# Refining an antibody Fv against a Spirochaetota phosphonate transporter

The target is a Spirochaetota protein annotated as a phosphonate transporter, and the sequence may cover just one domain. The modelled site combines a helical stretch with neighbouring strands and loops.

Target sequence: MNFSDLDLFEKLIIASDDDLDAVNFGIIGINNQNNVVIYNKAEEEYSSYHRNSVVGKNLFLDIAPCMNNYMVALKFEERDSFDETIPYVLSFKVKPAPVQLRLIKKDGNGFVLIKKG

Starting Fv: VH: QVQLVQSGAEVKKPGASVKVSCKASGYNFLVYGISWVRQAPGQGIEWMGWITPRFLNINYAQKVQGRVTMTTDRSTSTAYMDLRSLRSDDTAVYYCARFIAYSLDGLTYDRGMDVWGQGTTVTVSS VL: DVVMTQSPLSLPVTLGQPASISCRSSQSLLHSNGNTYLNWFQQRPGQSPRRLIYKASNRSSGVPDRFSGSGSGTDFTLKISRVEAEDVGFYYCMQSVQSRWTFGGGTKVEIK

All structures and effects here are computed, with outcomes judged by interface scores rather than by experiment. Numbering is sequential along each chain. Antibody residues are marked heavy or light, and unmarked residues belong to the target. Each mutant is compared with the parent sequence, meaning the best design so far.

## 1. Heavy N57T

Heavy N57, in CDR-H2, rests against N32 and hydrogen-bonds to N109 and the backbones of N32 and G108. With threonine there, predicted binding is weaker. The mutant has no reliable pose, but a shorter, branched side chain plausibly cannot reach the same partners.

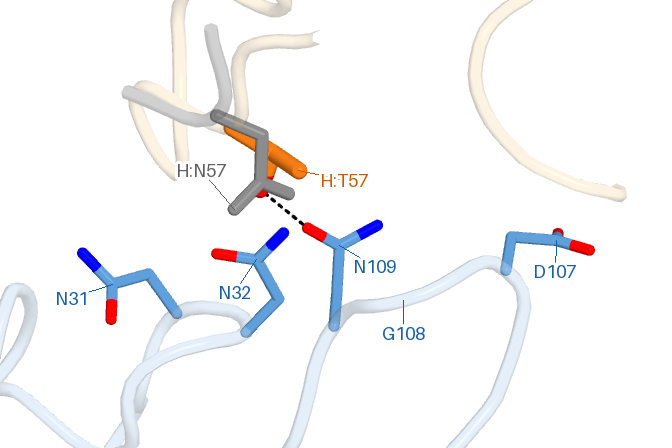
Heavy N57T near N32, G108 and N109, with the old side chain gray, the new one orange and target residues blue. Dashes in these pictures mark polar contacts in a single prediction; the discussion ignores those that don't recur across predictions.

## 2. Heavy R54K

Heavy R54, also in CDR-H2, hydrogen-bonds to the backbones of I13 and A15 and lies against I13 and I38. Predicted affinity rises with lysine, and this mutant becomes the parent sequence.

Lysine keeps those contacts and adds a bond to the L12 backbone, so its compact ammonium group may suit this cluster of carbonyls better than a flat guanidinium. Elsewhere, heavy L104 gains contact with E10, while heavy N57 loses its bond to G108.

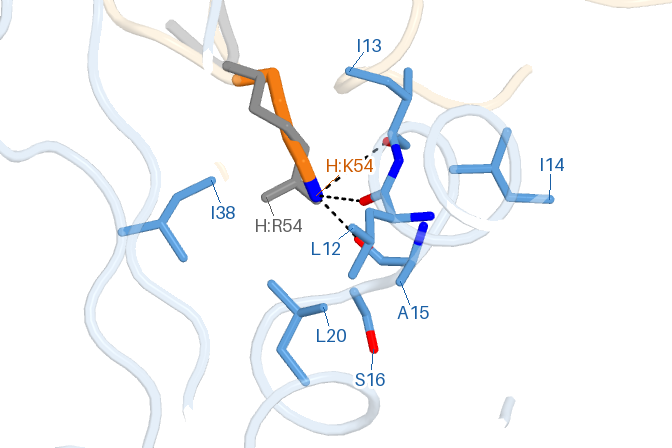
Heavy R54K with target residues L12, I13, A15 and I38.

## 3. Heavy F55W

Heavy F55 sits on a patch formed by I13, I30, N31, V37, N109 and F111. Tryptophan is expected to hurt badly. No dependable pose emerges, though the larger indole may simply not fit the available space.

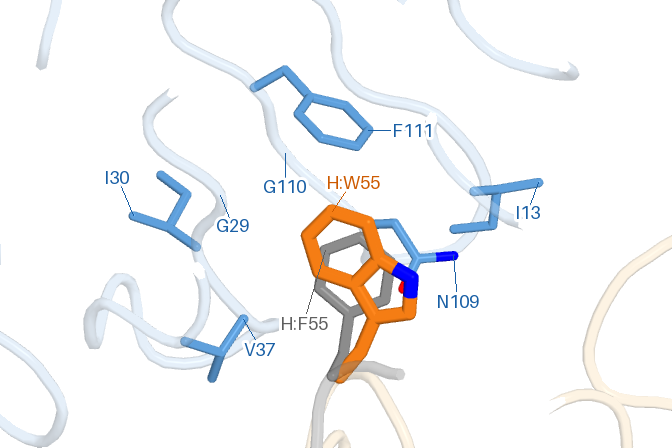
Heavy F55W among I13, I30, V37, N109 and F111.

## 4. Heavy K54F/Y109F

Heavy K54 bonds to the L12, I13 and A15 backbones, while heavy Y109, in CDR-H3, leans on D107. The modelled interaction gets much weaker, and the placement is uncertain. Phenylalanine cannot supply lysine's hydrogen bonds, which is a likely cause, but neither replacement is tested alone.

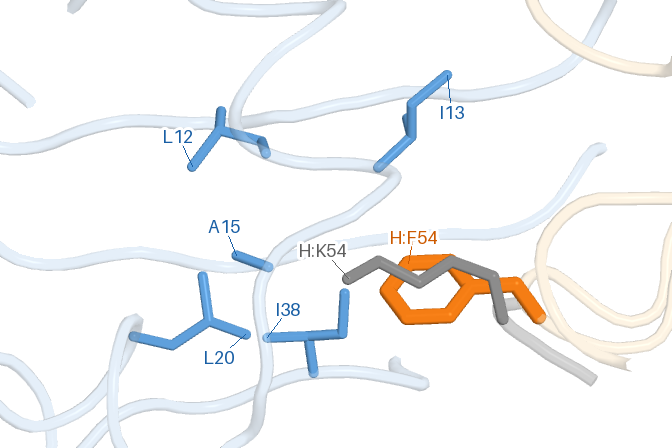
Heavy K54F beside L12, I13, A15 and I38.

## 5. Heavy S103N/L104A

In CDR-H3, heavy S103 hydrogen-bonds to D107 and, through its own backbone, to K106. Heavy L104 touches E10 and I13. This pair is inferior by the score and yields no trustworthy pose. Alanine probably gives up useful packing, although the asparagine could also contribute.

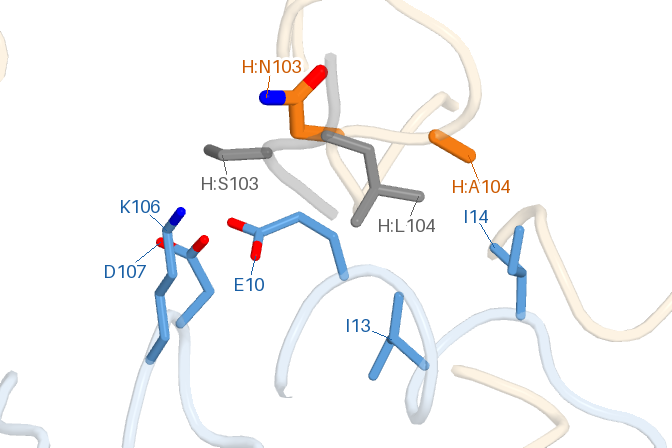
Heavy S103N/L104A with E10, I13, K106 and D107.

## 6. Heavy Y102F/S103E

Heavy Y102 rests on I13, and heavy S103 bonds to K106 and D107. Predicted binding is essentially unchanged, so the parent sequence stays.

Phenylalanine keeps the I13 contact, glutamate only grazes K106, and heavy Y109 comes off D107. The tyrosine hydroxyl and serine's bonds appear dispensable, unless the two replacements offset each other.

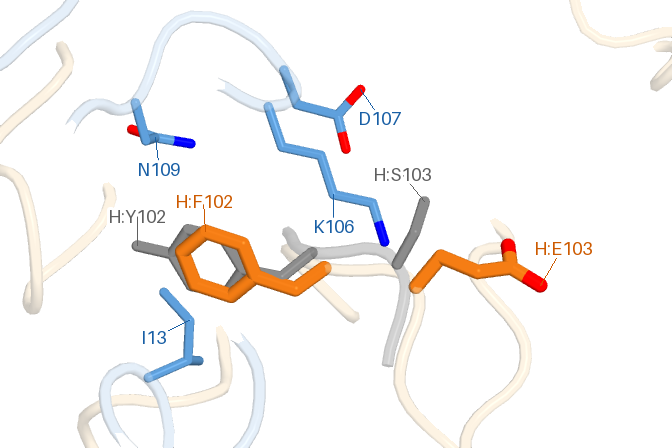
Heavy Y102F/S103E near I13, K106, D107 and N109.

## 7. Heavy N57G

In the current parent sequence, heavy N57 hydrogen-bonds to N109. Predicted affinity falls sharply with glycine, and the complex cannot be modelled with confidence. Removing the side chain eliminates its polar contacts and may also loosen CDR-H2.

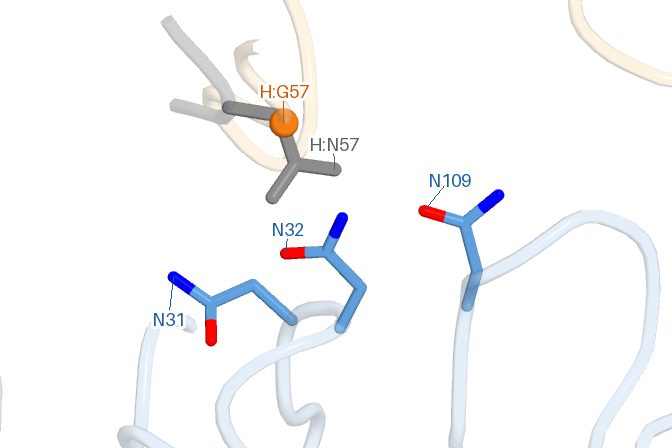
Heavy N57G alongside N31, N32 and N109.

## 8. Heavy F55I/N57L

Heavy F55 covers the patch around V37 and F111, and heavy N57 bonds to N109. Together, these replacements are far inferior by the score, with no reliable pose to inspect. Leucine is about the size of asparagine but lacks its hydrogen-bonding amide, which fits the earlier losses at heavy 57. Isoleucine's share is unknown.

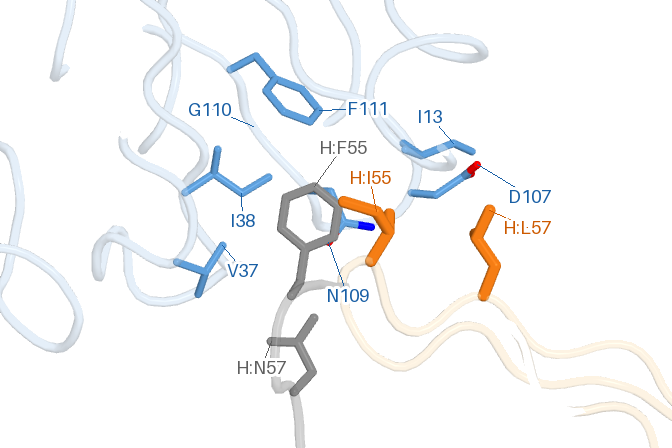
Heavy F55I/N57L with I13, V37, I38, N109 and F111.

## 9. Heavy L104R

Heavy L104 lies against E10 and I13 on the helix. Arginine is expected to hurt.

The new side chain contacts I14 instead, while heavy N28 and heavy V31 in CDR-H1 lose their hold on that residue. Contact with I38 passes from heavy K54 to heavy F55, and heavy N57 regains its G108 bond. The long, charged side chain seems to shift the interface without pairing with E10.

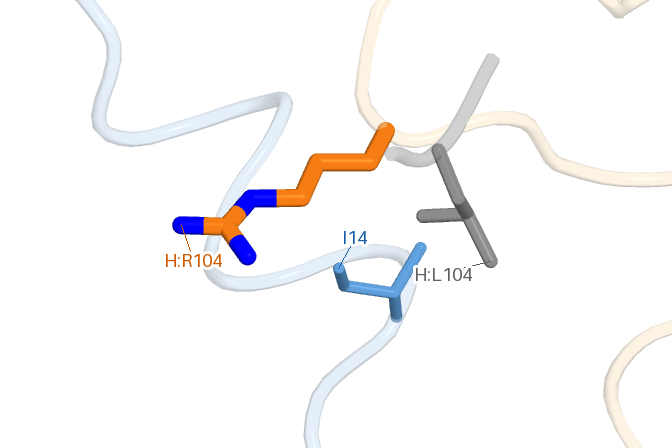
Heavy L104R beside I14, with the old binder laid onto the new pose.

## 10. Heavy K54R/S103K

Heavy K54 bonds to the backbone around I13, and heavy S103 to K106 and D107. Predicted binding is weaker for this pair, and its geometry is unresolved. Restoring arginine undoes mutant 2, which could explain the loss without any contribution from the new lysine.

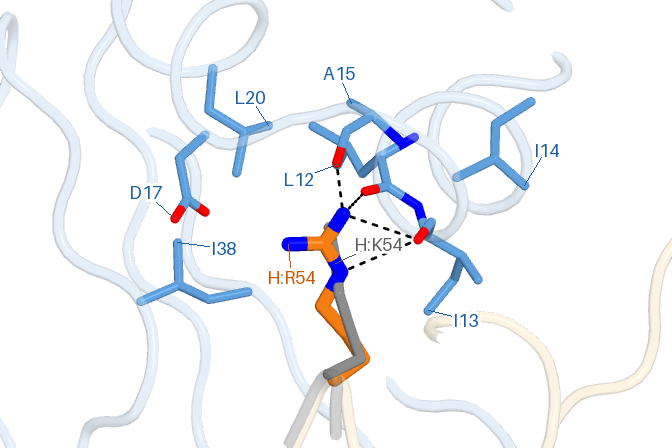
Heavy K54R near L12, I13, A15, D17 and I38.

## 11. Heavy F55L/L104I

Heavy F55 contacts I13, I30, N31, V37, N109 and F111, while heavy L104 meets E10 and I13. The modelled interaction gets stronger, and both replacements enter the parent sequence.

Heavy L55 settles against G29, V37, I38, N109 and F111, and heavy I104 retains E10 and I13. Heavy L56 now reaches V37, and heavy N57 adds N31 and a G108 backbone bond, although heavy Y109 leaves D107. The smaller leucine may let CDR-H2 seat more closely, but the gain belongs to the pair.

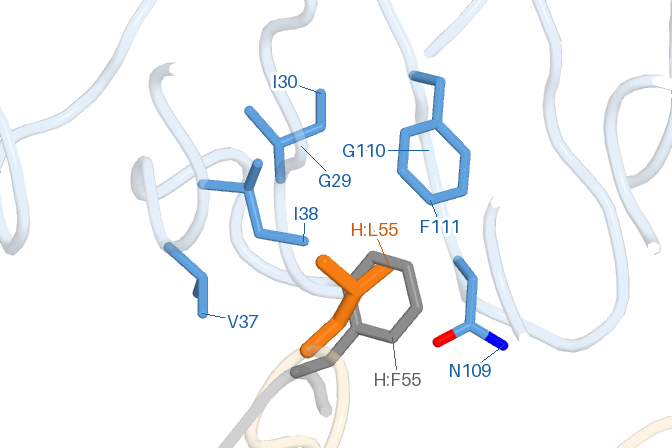
Heavy F55L among G29, V37, I38, N109 and F111.

## 12. Heavy N57H/S103W

Heavy N57 now nestles against N31 and N32 and bonds to the N32 and G108 backbones. Heavy S103 only brushes E10, K106 and D107. Predicted affinity falls steeply, and no convincing pose is found. Histidine may disrupt asparagine's bonding geometry, tryptophan may crowd CDR-H3, or both.

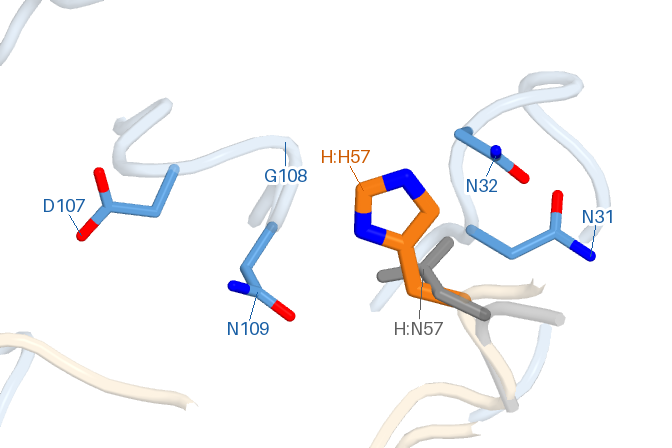
Heavy N57H with N31, N32, G108 and N109.

## 13. Heavy Y102L

Heavy Y102 contacts I13 and N109. Leucine is about level by the score and is not carried forward.

It touches I13 and D107, and heavy L55 gains I30, but heavy N28 and heavy V31 lose I14. Taken with mutant 6, this suggests that covering I13 matters more here than having a ring or a hydroxyl.

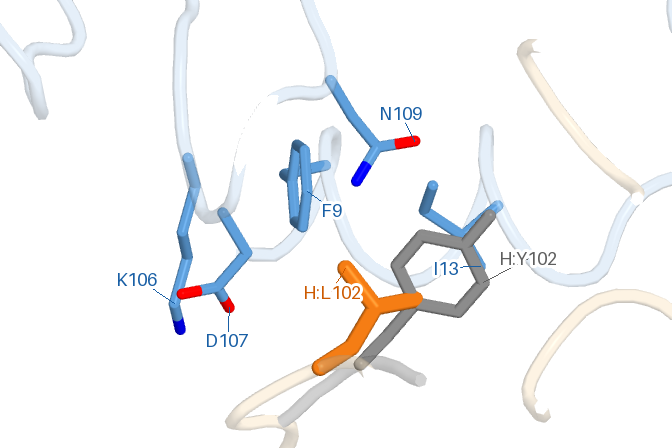
Heavy Y102L near I13, D107 and N109.

## 14. Heavy I104E

Heavy I104 sits against E10 and I13. Glutamate makes the modelled interaction weaker. It only skims E10 and I14, and heavy N28 loses its bond to the I14 backbone. Repulsion from E10 is possible, but arginine also scores worse here, so lost nonpolar packing is the likelier common cause.

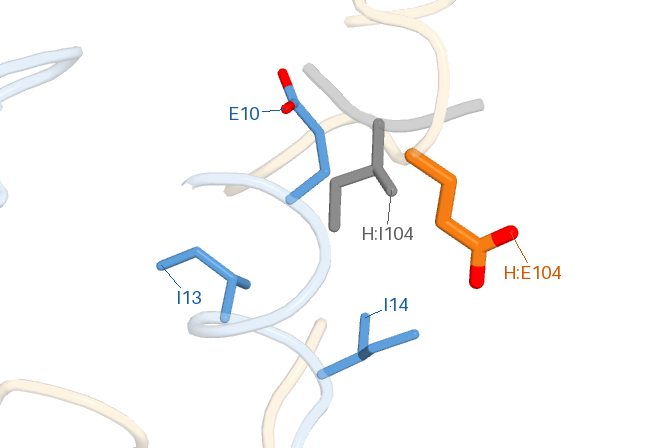
Heavy I104E beside E10, I13 and I14.

## 15. Heavy S103D/D105K

Heavy S103 makes only glancing contact with E10, K106 and D107, and heavy D105 has no steady partner on the target. These replacements are expected to help, and the mutant becomes the parent sequence.

Heavy D103 bonds to K106 and heavy K105 to E10, each through its own backbone. Both now sit near an opposite charge, so better electrostatics is a reasonable inference. Neither shows a salt bridge, however, and their effects cannot be separated.

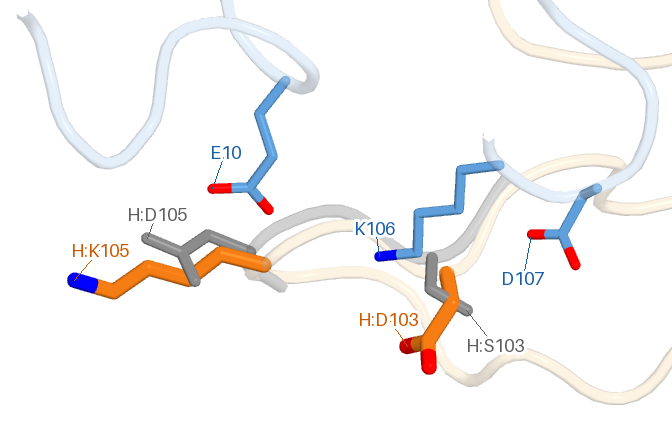
Heavy S103D/D105K with E10, K106 and D107.

## 16. Heavy N28S/L55R

Heavy N28 makes marginal contact with I14, while heavy L55 covers G29, V37, I38, N109 and F111. Predicted binding is much weaker, and the pose is too uncertain to read. Forcing a charge onto this largely nonpolar patch is the probable cost, though serine's effect is not isolated.

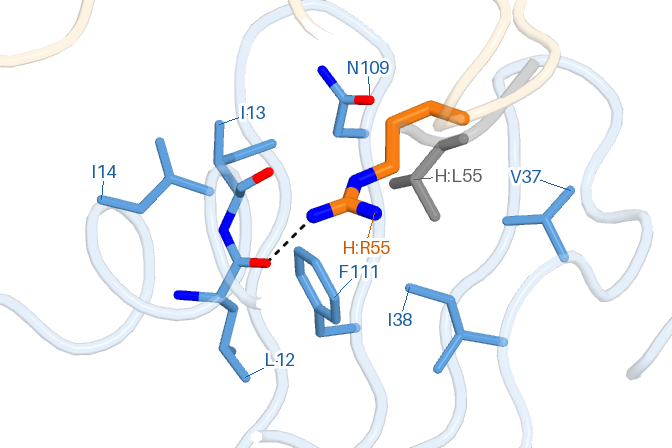
Heavy L55R among I13, V37, I38, N109 and F111.

## The resulting design

The overall best is mutant 15, which carries heavy R54K/F55L/S103D/L104I/D105K and an unchanged light chain. It is far superior to the start by the score, and its interface is predicted with confidence.

Final Fv: VH: QVQLVQSGAEVKKPGASVKVSCKASGYNFLVYGISWVRQAPGQGIEWMGWITPKLLNINYAQKVQGRVTMTTDRSTSTAYMDLRSLRSDDTAVYYCARFIAYDIKGLTYDRGMDVWGQGTTVTVSS VL: DVVMTQSPLSLPVTLGQPASISCRSSQSLLHSNGNTYLNWFQQRPGQSPRRLIYKASNRSSGVPDRFSGSGSGTDFTLKISRVEAEDVGFYYCMQSVQSRWTFGGGTKVEIK

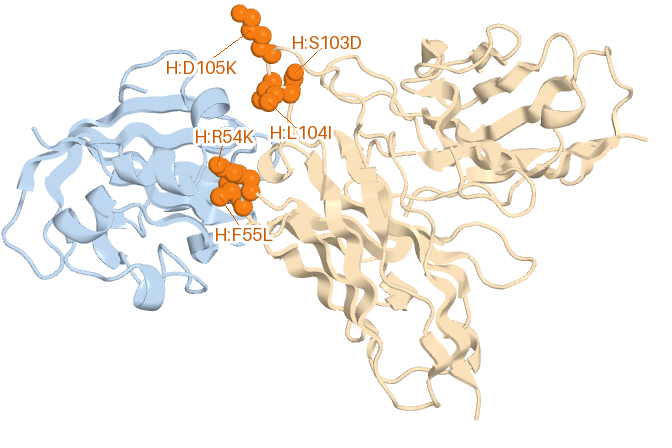
The whole final complex, with the target pale blue, the binder pale orange and side chains that differ from the start as orange spheres.

## What this target wants from a binder

The predictions favor a closely fitted CDR-H2. That means lysine at heavy 54 for the backbone carbonyls of L12, I13 and A15, a moderately sized hydrophobe such as leucine at heavy 55 for V37, I38 and F111, and asparagine at heavy 57 to bridge N32, G108 and N109.

In CDR-H3, they favor a branched nonpolar residue at heavy 104, flanked by aspartate at heavy 103 near K106 and lysine at heavy 105 near E10. Heavy 102 tolerates aromatic or aliphatic cover for I13. Heavy V31 on I14, heavy L56 on V37 and the salt bridge from framework heavy R74 to D17 complete the interface, though no mutant tests them.

The predictions argue against replacing heavy N57, putting tryptophan at heavy 55, or placing either charge at heavy 104. Phenylalanine at heavy 54, arginine at heavy 55 and alanine at heavy 104 also look unfavorable, but that evidence comes only from paired replacements.